The binder covered a face of the NUMOD4 domain-containing protein from Peribacillus built mostly from strands, with a few loops at its edges. That surface was mixed: tyrosine, valine, leucine and methionine side chains offered greasy patches, while asparagines, threonines and a scattering of charged residues surrounded them. The binder was an antibody Fv, a VH and a VL domain. Structures and outcomes alike were computed, not measured: each effect described here rests on how a structure prediction model scored the interface.

Target sequence: MRENREEKWYPITGYDQKCDISNFGRVRELRGSSYIDITHVQNAGKSYVYLSKDGKNMLKNIAPLQKRFIKEGE

Starting design, VH then VL: VH: QVQLQESGPGLVKPSETLSLTCTVSGGSISGYSWSWIRQPPGKGLEWIGYIYYSGSTNYNPSLKSRVTISVDTAKNQFSLNLNSVTAADTAVYYCARGRPVKTNNGNRIGGMDVWGQGTPVTVSS VL: DIVMTQSPLSLPVTPGEPASMSCRSSQSLQNSNYILYLDWYLQKPGQSPQLLIYLGLFQASGVSDRFSGSGSGTNFTLKISRVEAEDVGVYYCMQSRGSSLTFGPGTKVDIK

In silico complex, binder last:
């Protein structure tokens, strides 16, 4: 019997946006009272999102971003 | 190794139609967008329009009334017709491929990644 | 219509040194997901243009790591970390956010 994994959200800090990343690799931004999914862009077999820091847009690879902000065993 | 080559007449008379063909070799037309771009002597680049491989077009509004871009998948070619030409249409004409970029919200065009050599066209009586 | 401007129009460079050039748009090229609809092309003397950077920040295939893009909103920069003699040519930015595609006027890069 397979265990179903629930999606859990973890805040991303240090960027201009109020964003969360999930254990499924999704990124969302809080805008007003609603969350907006942030588009992933594929490059060379890796997934990226654009985040802004100090008014500059930056590419962030999803896998390192998950590792940084998601606590293991949660 | 996708290569693009423009072909067509280098001299066109005013009021006539400029017709160019871009032949695609080493790859397929399917799955890409295909652009025409021109460069008047000593000037910058001007986008003319593109066609999706499925037949959808998008044209520069300043040229839209005179431009038709078409695709022939059987010949692996796409074409430009520019009607009612004047001396202002004298330029080097390039064809180019628009590269798809995958996203989780569909594909995006990630620039024109392959260009033809360019073909000079002069409009003169 | 989105108007594109570039500065400087002429950029003399010294091999081995860094170089930088700017592109501006009359409207934001950034969408709600912060994607930048801005490409950079190089046209070397006597050649067709070649893609360097797409979507503001991604390096095109086969392009040297010496080239990098940056920016947000309406302001964009292309940097060359160490200029080489083969970098001579005209650099164009192009917006792809609007319904039509628009090139900037170009920055001509020459060896001093």
């Amino acid at each position: 019997m397979r265990e179903n994994r629930e999606e859990k959200w973890y805040p991303i800090t240090g960027y201009d946006q109020k964003c969360d990343i999930s254990n499924f690799g999704r990124v969302r931004e809080l805008r007003g009272s609603s969350y907006i999914d942030i588009t992933h862009v594929q490059n060379a077999g890796k997934s990226y999102v654009y985040l802004s820091k100090d008014g500059k847009n930056m590419l962030k690879n999803i896998a390192p971003l998950q590792k940084r902000f998601i606590k293991e065993g949660e | 190794q996708v290569q693009l080559q423009e072909s067509g007449p280098g001299l066109v008379k005013p009021s006539e139609t400029l017709s160019l063909t871009c032949t695609v070799s080493g790859g397929s037309i399917s799955g890409y967008s295909w652009s025409w771009i021109r460069q008047p002597p000593g000037k910058g680049l001007e986008w003319i329009g593109y066609i999706y491989y499925s037949g959808s077009t998008n044209y520069n509004p300043s040229l839209k009334s005179r431009v038709t871009i078409s695709v022939d998948t059987a010949k692996n070619q796409f074409s430009l017709n520019l009607n009612s030409v004047t001396a202002a249409d004298t330029a080097v004409y390039y064809c180019a491929r628009g590269r798809p970029v995958k996203t989780n919200n569909g594909n995006r065009i990630g620039g024109m990644d392959v260009w033809g050599q360019g073909t000079p066209v002069t409009v003169s009586s | 219509d989105i108007v594109m401007t570039q500065s400087p129009l002429s950029l003399p460079v010294t091999p081995g040194e860094p170089a930088s050039m700017s592109c501006r748009s009359s409207q934001s090229l950034q969408n709600s997901n912060y994607i930048l609809y801005l490409d950079w092309y190089l046209q070397k003397p006597g050649q067709s243009p070649q893609l360097l950077i797409y979507l503001g920040l991604f390096q095109a295939s086969g392009v040297s790591d010496r080239f990098s893009g940056s920016g947000s909103g309406t302001n964009f920069t292309l940097k060359i970390s160490r200029v080489e003699a083969e970098d001579v040519g005209v650099y164009y930015c192009m917006q792809s956010r609007g319904s039509s595609l628009t090139f900037g006027p170009g920055t001509k890069v020459d060896i001093k």

Numbering ran sequentially along each chain, not by an antibody scheme. In the starting model, VL did most of the work. Its first CDR loop reached from target Gln17 and Glu29 across to Ile38, Thr39 and Asn57, and its second loop lay over Val41, Tyr48, Tyr50 and Leu59. The third CDR loop of VH met target residues 39 to 42. Each mutant below was compared with the working design, meaning the best design up to that point.

## Mutant 1: VL positions 33 and 58

Two mutations came together: glutamine in place of VL Asn33 and valine in place of VL Phe58. Asn33 packed against target Ile38 and Thr39 and hydrogen-bonded to Thr39. Phe58 lay against target Val41, Asn43, Tyr48, Tyr50 and Leu59.

The modelled interface deteriorated, and the working design stayed as it was. Gln33 kept its bonds to Thr39 and added one to the backbone of Asp37, but Val58 touched only Asn43 and Leu59. VH Lys102 also lost its contacts with target Gln42. The smaller valine probably left the greasy patch poorly filled, though the pair cannot be separated.

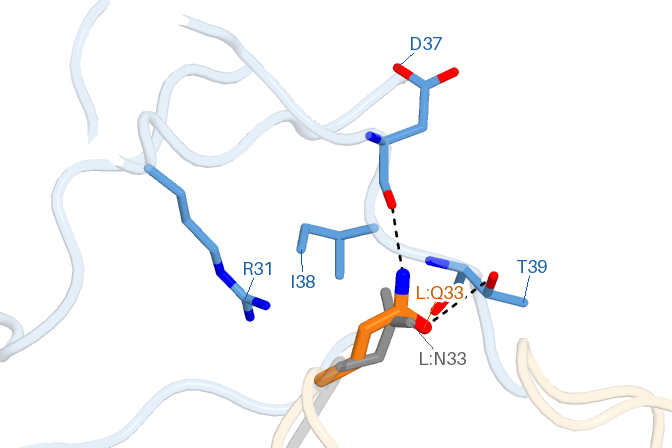
Glutamine in place of VL Asn33, with the old side chain in gray, the new one in orange, and target Arg31, Asp37, Ile38 and Thr39 in blue. Only one of the repeated predictions is pictured each time, with dashes for its possible hydrogen bonds; the text goes by what most predictions agree on, which may be fewer bonds.

## Mutant 2: VL position 54

This mutation put phenylalanine in place of VL Tyr54, a framework residue beside the second CDR loop. Tyr54 hydrogen-bonded to target Asn43. The two side chains differ only by the tyrosine's hydroxyl group.

The modelled interface improved, so Phe54 entered the working design. The hydrogen bond was gone, and Phe54 made only slight contact with Asn43. Perhaps the hydroxyl had cost more to bury than its single bond repaid.

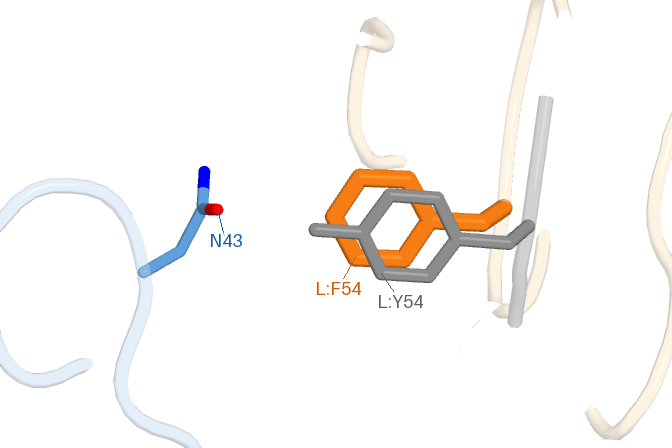
Phenylalanine in place of VL Tyr54, shown with target Asn43.

## Mutant 3: VL positions 32 and 58

Tryptophan in place of VL Ser32 was combined with glycine in place of VL Phe58. Ser32 contributed a hydrogen bond from its backbone to target Arg31, while Phe58 still covered Val41, Asn43, Tyr48, Tyr50 and Leu59.

A large deterioration of the modelled interface followed, and neither mutation was kept. The model could not place either new residue with confidence. Glycine has no side chain with which to replace the lost ring, and tryptophan is far bulkier than serine; either could have done the damage.

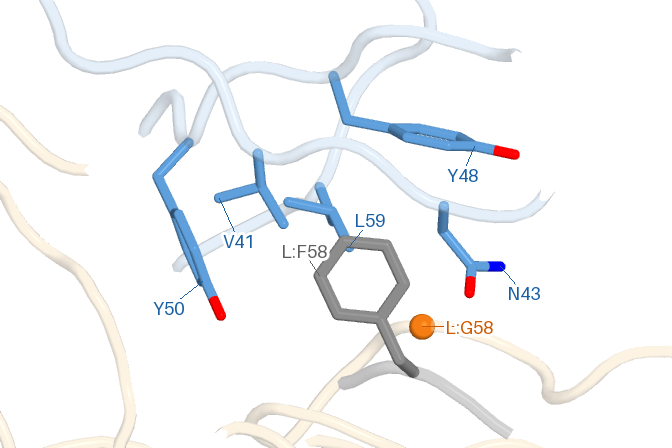
Glycine in place of VL Phe58, shown with target Val41, Asn43, Tyr48, Tyr50 and Leu59.

## Mutant 4: VL position 30

Here asparagine stood in place of VL Gln30, in the first CDR loop. Gln30 hydrogen-bonded to target Asn57. Asparagine carries the same amide group on a shorter side chain.

The modelled interface improved again, and Asn30 joined Phe54 in the working design. The bond to Asn57 survived. Elsewhere, VL Tyr34 gained packing on target Ser52, while VH Lys102 lost its contacts with Gln42 and VH Thr103 its packing on Thr39. On balance these changes do not explain the gain.

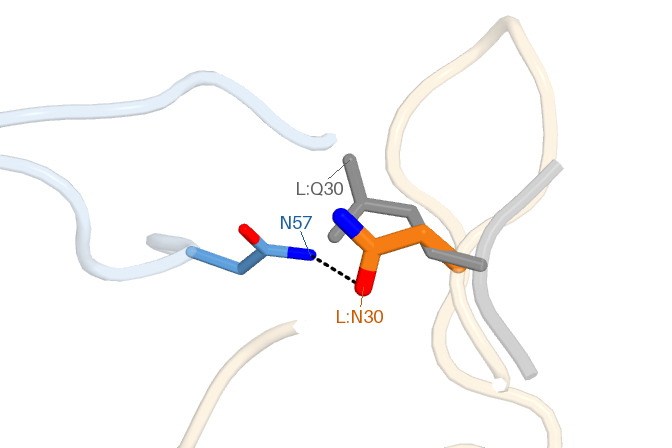
Asparagine in place of VL Gln30, shown with target Asn57.

## Mutant 5: VL position 30 again

Glutamate now took the place of VL Asn30, bringing a negative charge and a longer side chain to a position that hydrogen-bonded to target Asn57.

The modelled interface held about level, so Asn30 remained in the working design. Glu30 also bonded to Asn57. VH Asn104 and VL Asn33 gained packing on Thr39, and VL Tyr34 lost its packing on Ser52. Either polar side chain could apparently serve Asn57.

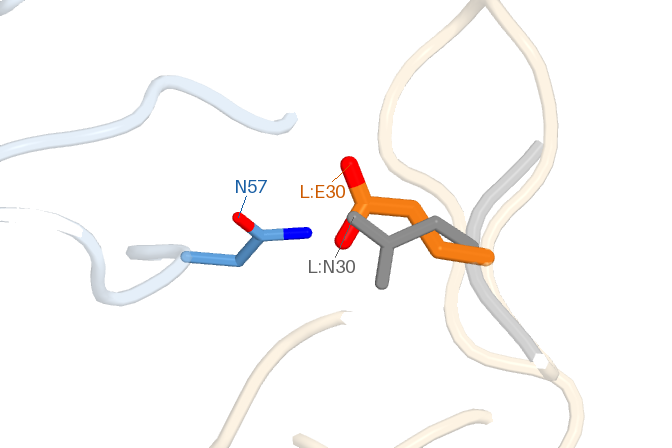
Glutamate in place of VL Asn30, shown with target Asn57.

## Mutant 6: VL position 58

Tyrosine in place of VL Phe58 kept the aromatic ring and added a hydroxyl group. Phe58 packed against target Val41, Asn43, Tyr48, Tyr50 and Leu59.

The modelled interface deteriorated badly, and Phe58 was retained. Tyr58 had no position the model could settle on with confidence. A likely reason is that the added polar group sat poorly among these largely greasy and aromatic neighbors.

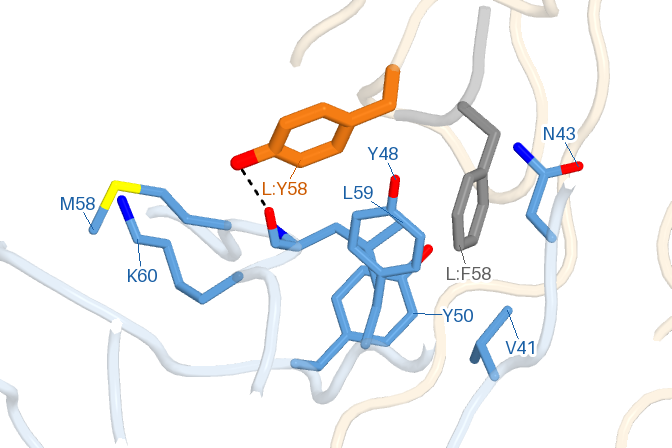
Tyrosine in place of VL Phe58, shown with target Val41, Tyr48, Tyr50, Met58, Leu59 and their neighbors.

## Mutant 7: VL position 32

The mutation was isoleucine in place of VL Ser32, whose backbone hydrogen-bonded to target Arg31. A small polar side chain gave way to a larger greasy one.

Again the modelled interface deteriorated greatly, and Ser32 stayed. The backbone bond to Arg31 was still present, so its loss cannot be the cause. The greasy side chain may simply have been unwelcome near the charged arginine.

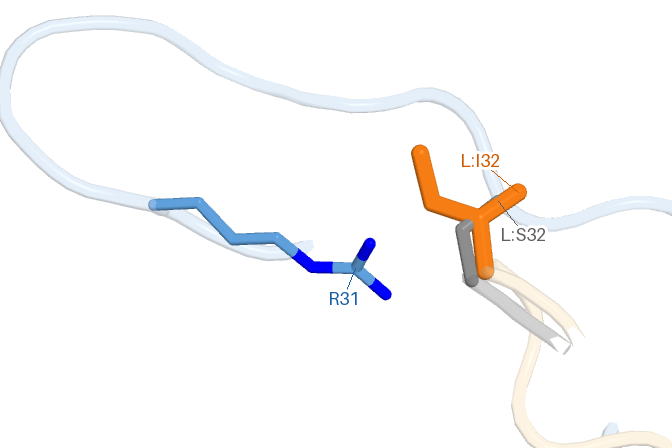
Isoleucine in place of VL Ser32, shown with target Arg31.

## Mutant 8: VH position 104

This mutant carried phenylalanine in place of VH Asn104, in the third CDR loop. In the working design, Asn104 had only a slight touch on target Thr39.

The modelled interface deteriorated, and Asn104 was kept. Phe104 did pack against Thr39, so it gained contact without gaining in the prediction. The contacts do not explain the loss.

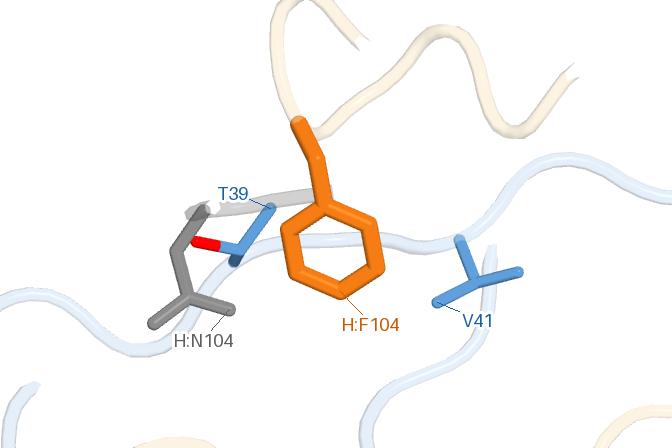
Phenylalanine in place of VH Asn104, shown with target Thr39 and Val41.

## Mutant 9: VL positions 30 and 33

Glutamate in place of VL Asn30 returned, this time with serine in place of VL Asn33. Asn30 hydrogen-bonded to target Asn57. Asn33 packed on Ile38, and its side chain bonded to Thr39, including that residue's backbone.

The modelled interface improved, and both mutations entered the working design. Glu30 kept the bond to Asn57; Ser33 kept those to Thr39 and packed on it, while giving up Ile38. VH Lys102 regained its contacts with Gln42, and VH Thr103 its packing on Thr39. Since Glu30 alone had changed little, the smaller Ser33 probably mattered, either by itself or in combination.

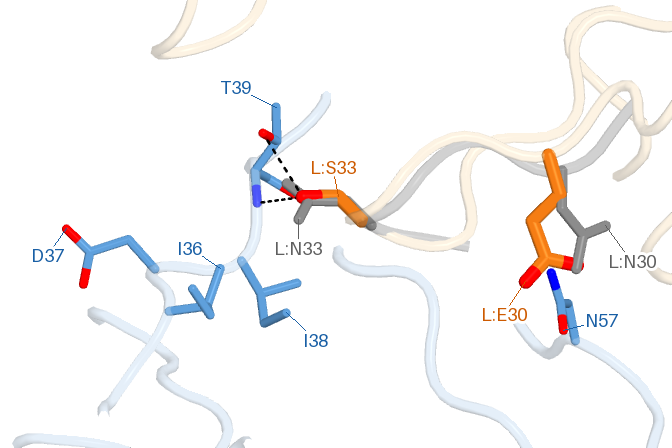
Serine in place of VL Asn33 and glutamate in place of VL Asn30, shown with target Asp37, Ile38, Thr39, Asn57 and nearby Ile36.

## Mutant 10: VL position 32

Glutamine was placed at VL Ser32, where the backbone bonded to target Arg31. It is larger than serine but still polar.

The modelled interface was essentially unchanged, and the working design kept Ser32. The backbone bond to Arg31 persisted. Polarity may be what made this larger side chain tolerable where isoleucine had not been.

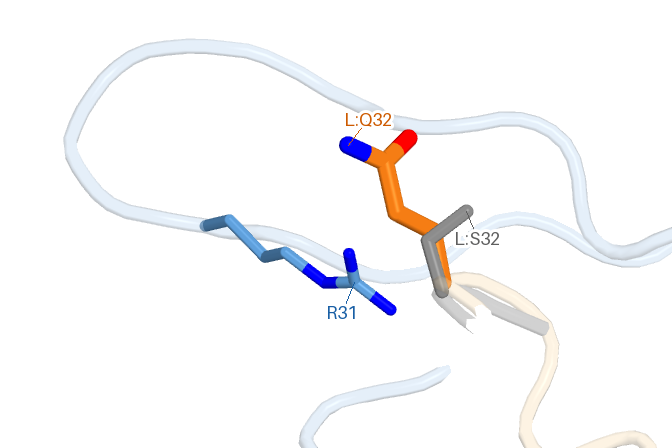
Glutamine in place of VL Ser32, shown with target Arg31.

## Mutant 11: VL positions 30 and 34

Aspartate in place of VL Glu30 was paired with leucine in place of VL Tyr34. Glu30 hydrogen-bonded to target Asn57. Tyr34 packed on Gln17, Glu29 and Tyr50, bonded to Glu29, and made a backbone bond to Asn57.

The modelled interface deteriorated, and neither mutation was adopted. Asp30 made no steady contact with the target, and Leu34 packed only on Ile38. Bonds from VL Gly71 to Asn57 and from VL Ser72 to the backbone of Gly55 also disappeared. Leucine lacks tyrosine's ring and hydroxyl, a plausible part of the loss, but this pair alone could not show how much.

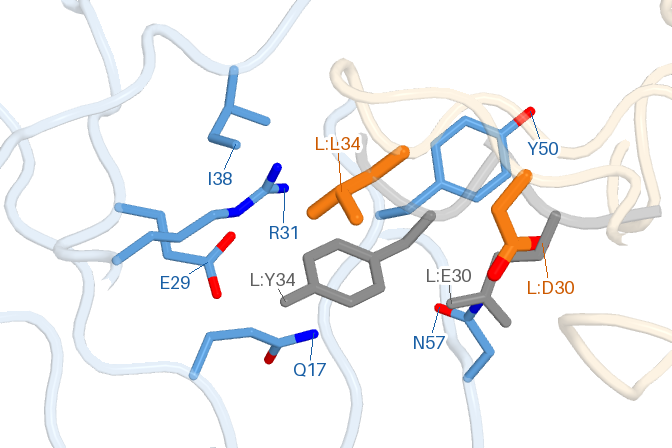
Leucine in place of VL Tyr34 and aspartate in place of VL Glu30, shown with target Gln17, Glu29, Arg31, Ile38, Tyr50 and Asn57.

## Mutant 12: VL positions 32 and 33

Threonine in place of VL Ser32 accompanied asparagine in place of VL Ser33. Ser32 made its backbone bond to target Arg31; Ser33 bonded to and packed on Thr39.

The modelled interface deteriorated greatly, so both serines were retained. Yet the bonds to Arg31 and Thr39 all remained, and Asn33 even added packing on Ile38. The contacts do not explain so large a loss, nor can it be assigned to one mutation.

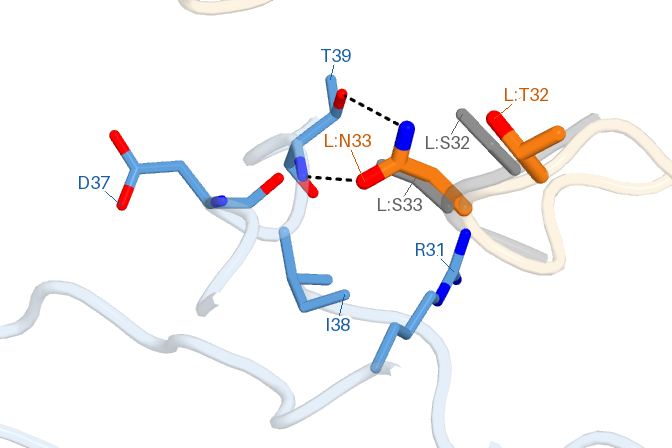
Asparagine in place of VL Ser33 and threonine in place of VL Ser32, shown with target Arg31, Asp37, Ile38 and Thr39.

## Mutant 13: VL position 36

Isoleucine in place of VL Leu36 rearranged the branching of a greasy side chain without changing its size. Leu36 packed on target Asn57.

The modelled interface deteriorated, and Leu36 stayed. Ile36 touched both Tyr50 and Asn57, but VL Tyr34 lost its packing on Tyr50 and its backbone bond to Asn57, and the bond from Gly71 to Asn57 vanished. The altered shape may have disturbed these neighbors.

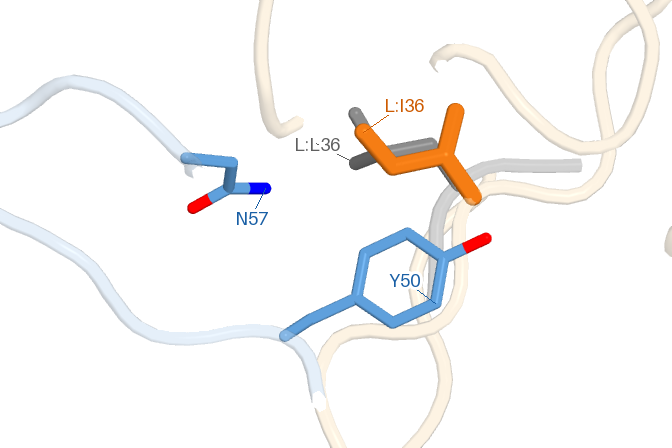
Isoleucine in place of VL Leu36, shown with target Tyr50 and Asn57.

## Mutant 14: VL position 30

Aspartate in place of VL Glu30 was now tried alone. It kept the negative charge on a shorter side chain, at the position bonding to target Asn57.

The modelled interface barely shifted, and Glu30 remained. Asp30 had no steady contact with the target, and VL Tyr34 lost its backbone bond to Asn57, while VL Leu36 moved its packing from Asn57 to Tyr50. The bond from residue 30 was apparently dispensable.

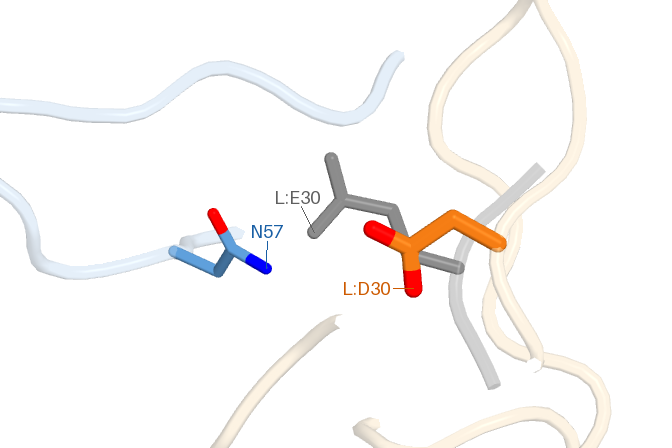
Aspartate in place of VL Glu30, shown with target Asn57.

## Mutant 15: VL position 34

Serine replaced VL Tyr34, which packed on target Gln17, Glu29 and Tyr50, bonded to Glu29, and made a backbone bond to Asn57.

The modelled interface deteriorated greatly, and Tyr34 was kept. Ser34 only grazed Tyr50, and the bond from Ser72 to Gly55 was lost as well. Serine is probably too small to replace the broad contact of the tyrosine.

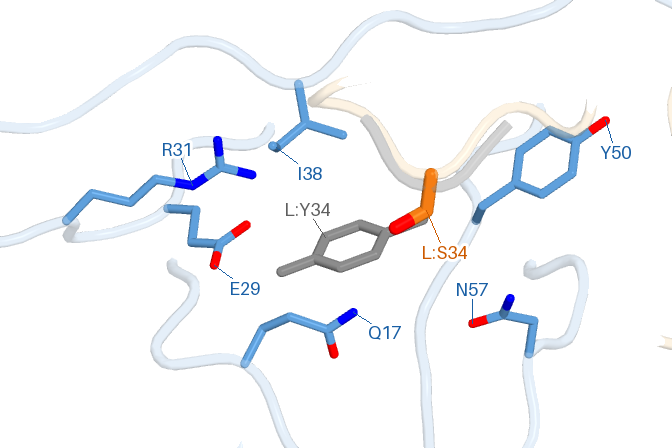
Serine in place of VL Tyr34, shown with target Gln17, Glu29, Arg31, Ile38, Tyr50 and Asn57.

## The final design

The best design was mutant 9, which differed from the start by three VL mutations: Phe54, Glu30 and Ser33. Its modelled interface was far better than the starting one, and the model placed it with confidence.

Final design, VH then VL: VH: QVQLQESGPGLVKPSETLSLTCTVSGGSISGYSWSWIRQPPGKGLEWIGYIYYSGSTNYNPSLKSRVTISVDTAKNQFSLNLNSVTAADTAVYYCARGRPVKTNNGNRIGGMDVWGQGTPVTVSS VL: DIVMTQSPLSLPVTPGEPASMSCRSSQSLENSSYILYLDWYLQKPGQSPQLLIFLGLFQASGVSDRFSGSGSGTNFTLKISRVEAEDVGVYYCMQSRGSSLTFGPGTKVDIK

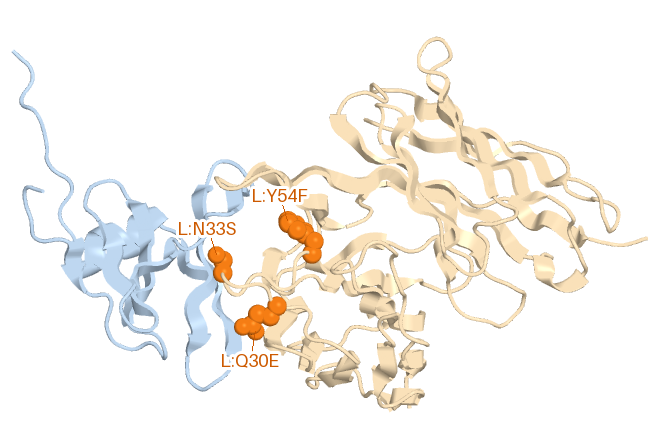
The whole final complex, with the target in pale blue, the binder in pale orange, and side chains that differ from the start as orange spheres.

## What this target wants from a binder

The predictions favored a greasy, aromatic anchor in VL. Phe58 covered Val41, Tyr48, Tyr50 and Leu59, and no replacement did well: tyrosine failed alone, valine and glycine in pairs. At VL position 54, by contrast, losing a hydroxyl helped, even at the price of a hydrogen bond to Asn43.

VL Tyr34 appeared to need its large aromatic side chain, which reached Gln17, Glu29 and Tyr50. Serine was costly, and leucine fared poorly beside an aspartate that was harmless alone. VL Leu36 was best left as leucine.

Near Arg31, VL position 32 favored serine or glutamine, and a greasy isoleucine was best avoided; threonine and tryptophan were tested only in pairs. At VL position 33, facing Thr39, small serine looked better than asparagine, although that comparison always included a second mutation. VL position 30 was forgiving: asparagine, glutamate and aspartate scored alike in single swaps, with or without a bond to Asn57.

In VH, Asn104 was preferred to phenylalanine, the only VH mutation tried. Lys102 and Thr103 met Gln42, Thr39 and Val41 in the final model, but their side chains were never varied. More broadly, added contacts did not reliably bring a better prediction, and kept hydrogen bonds did not guarantee one.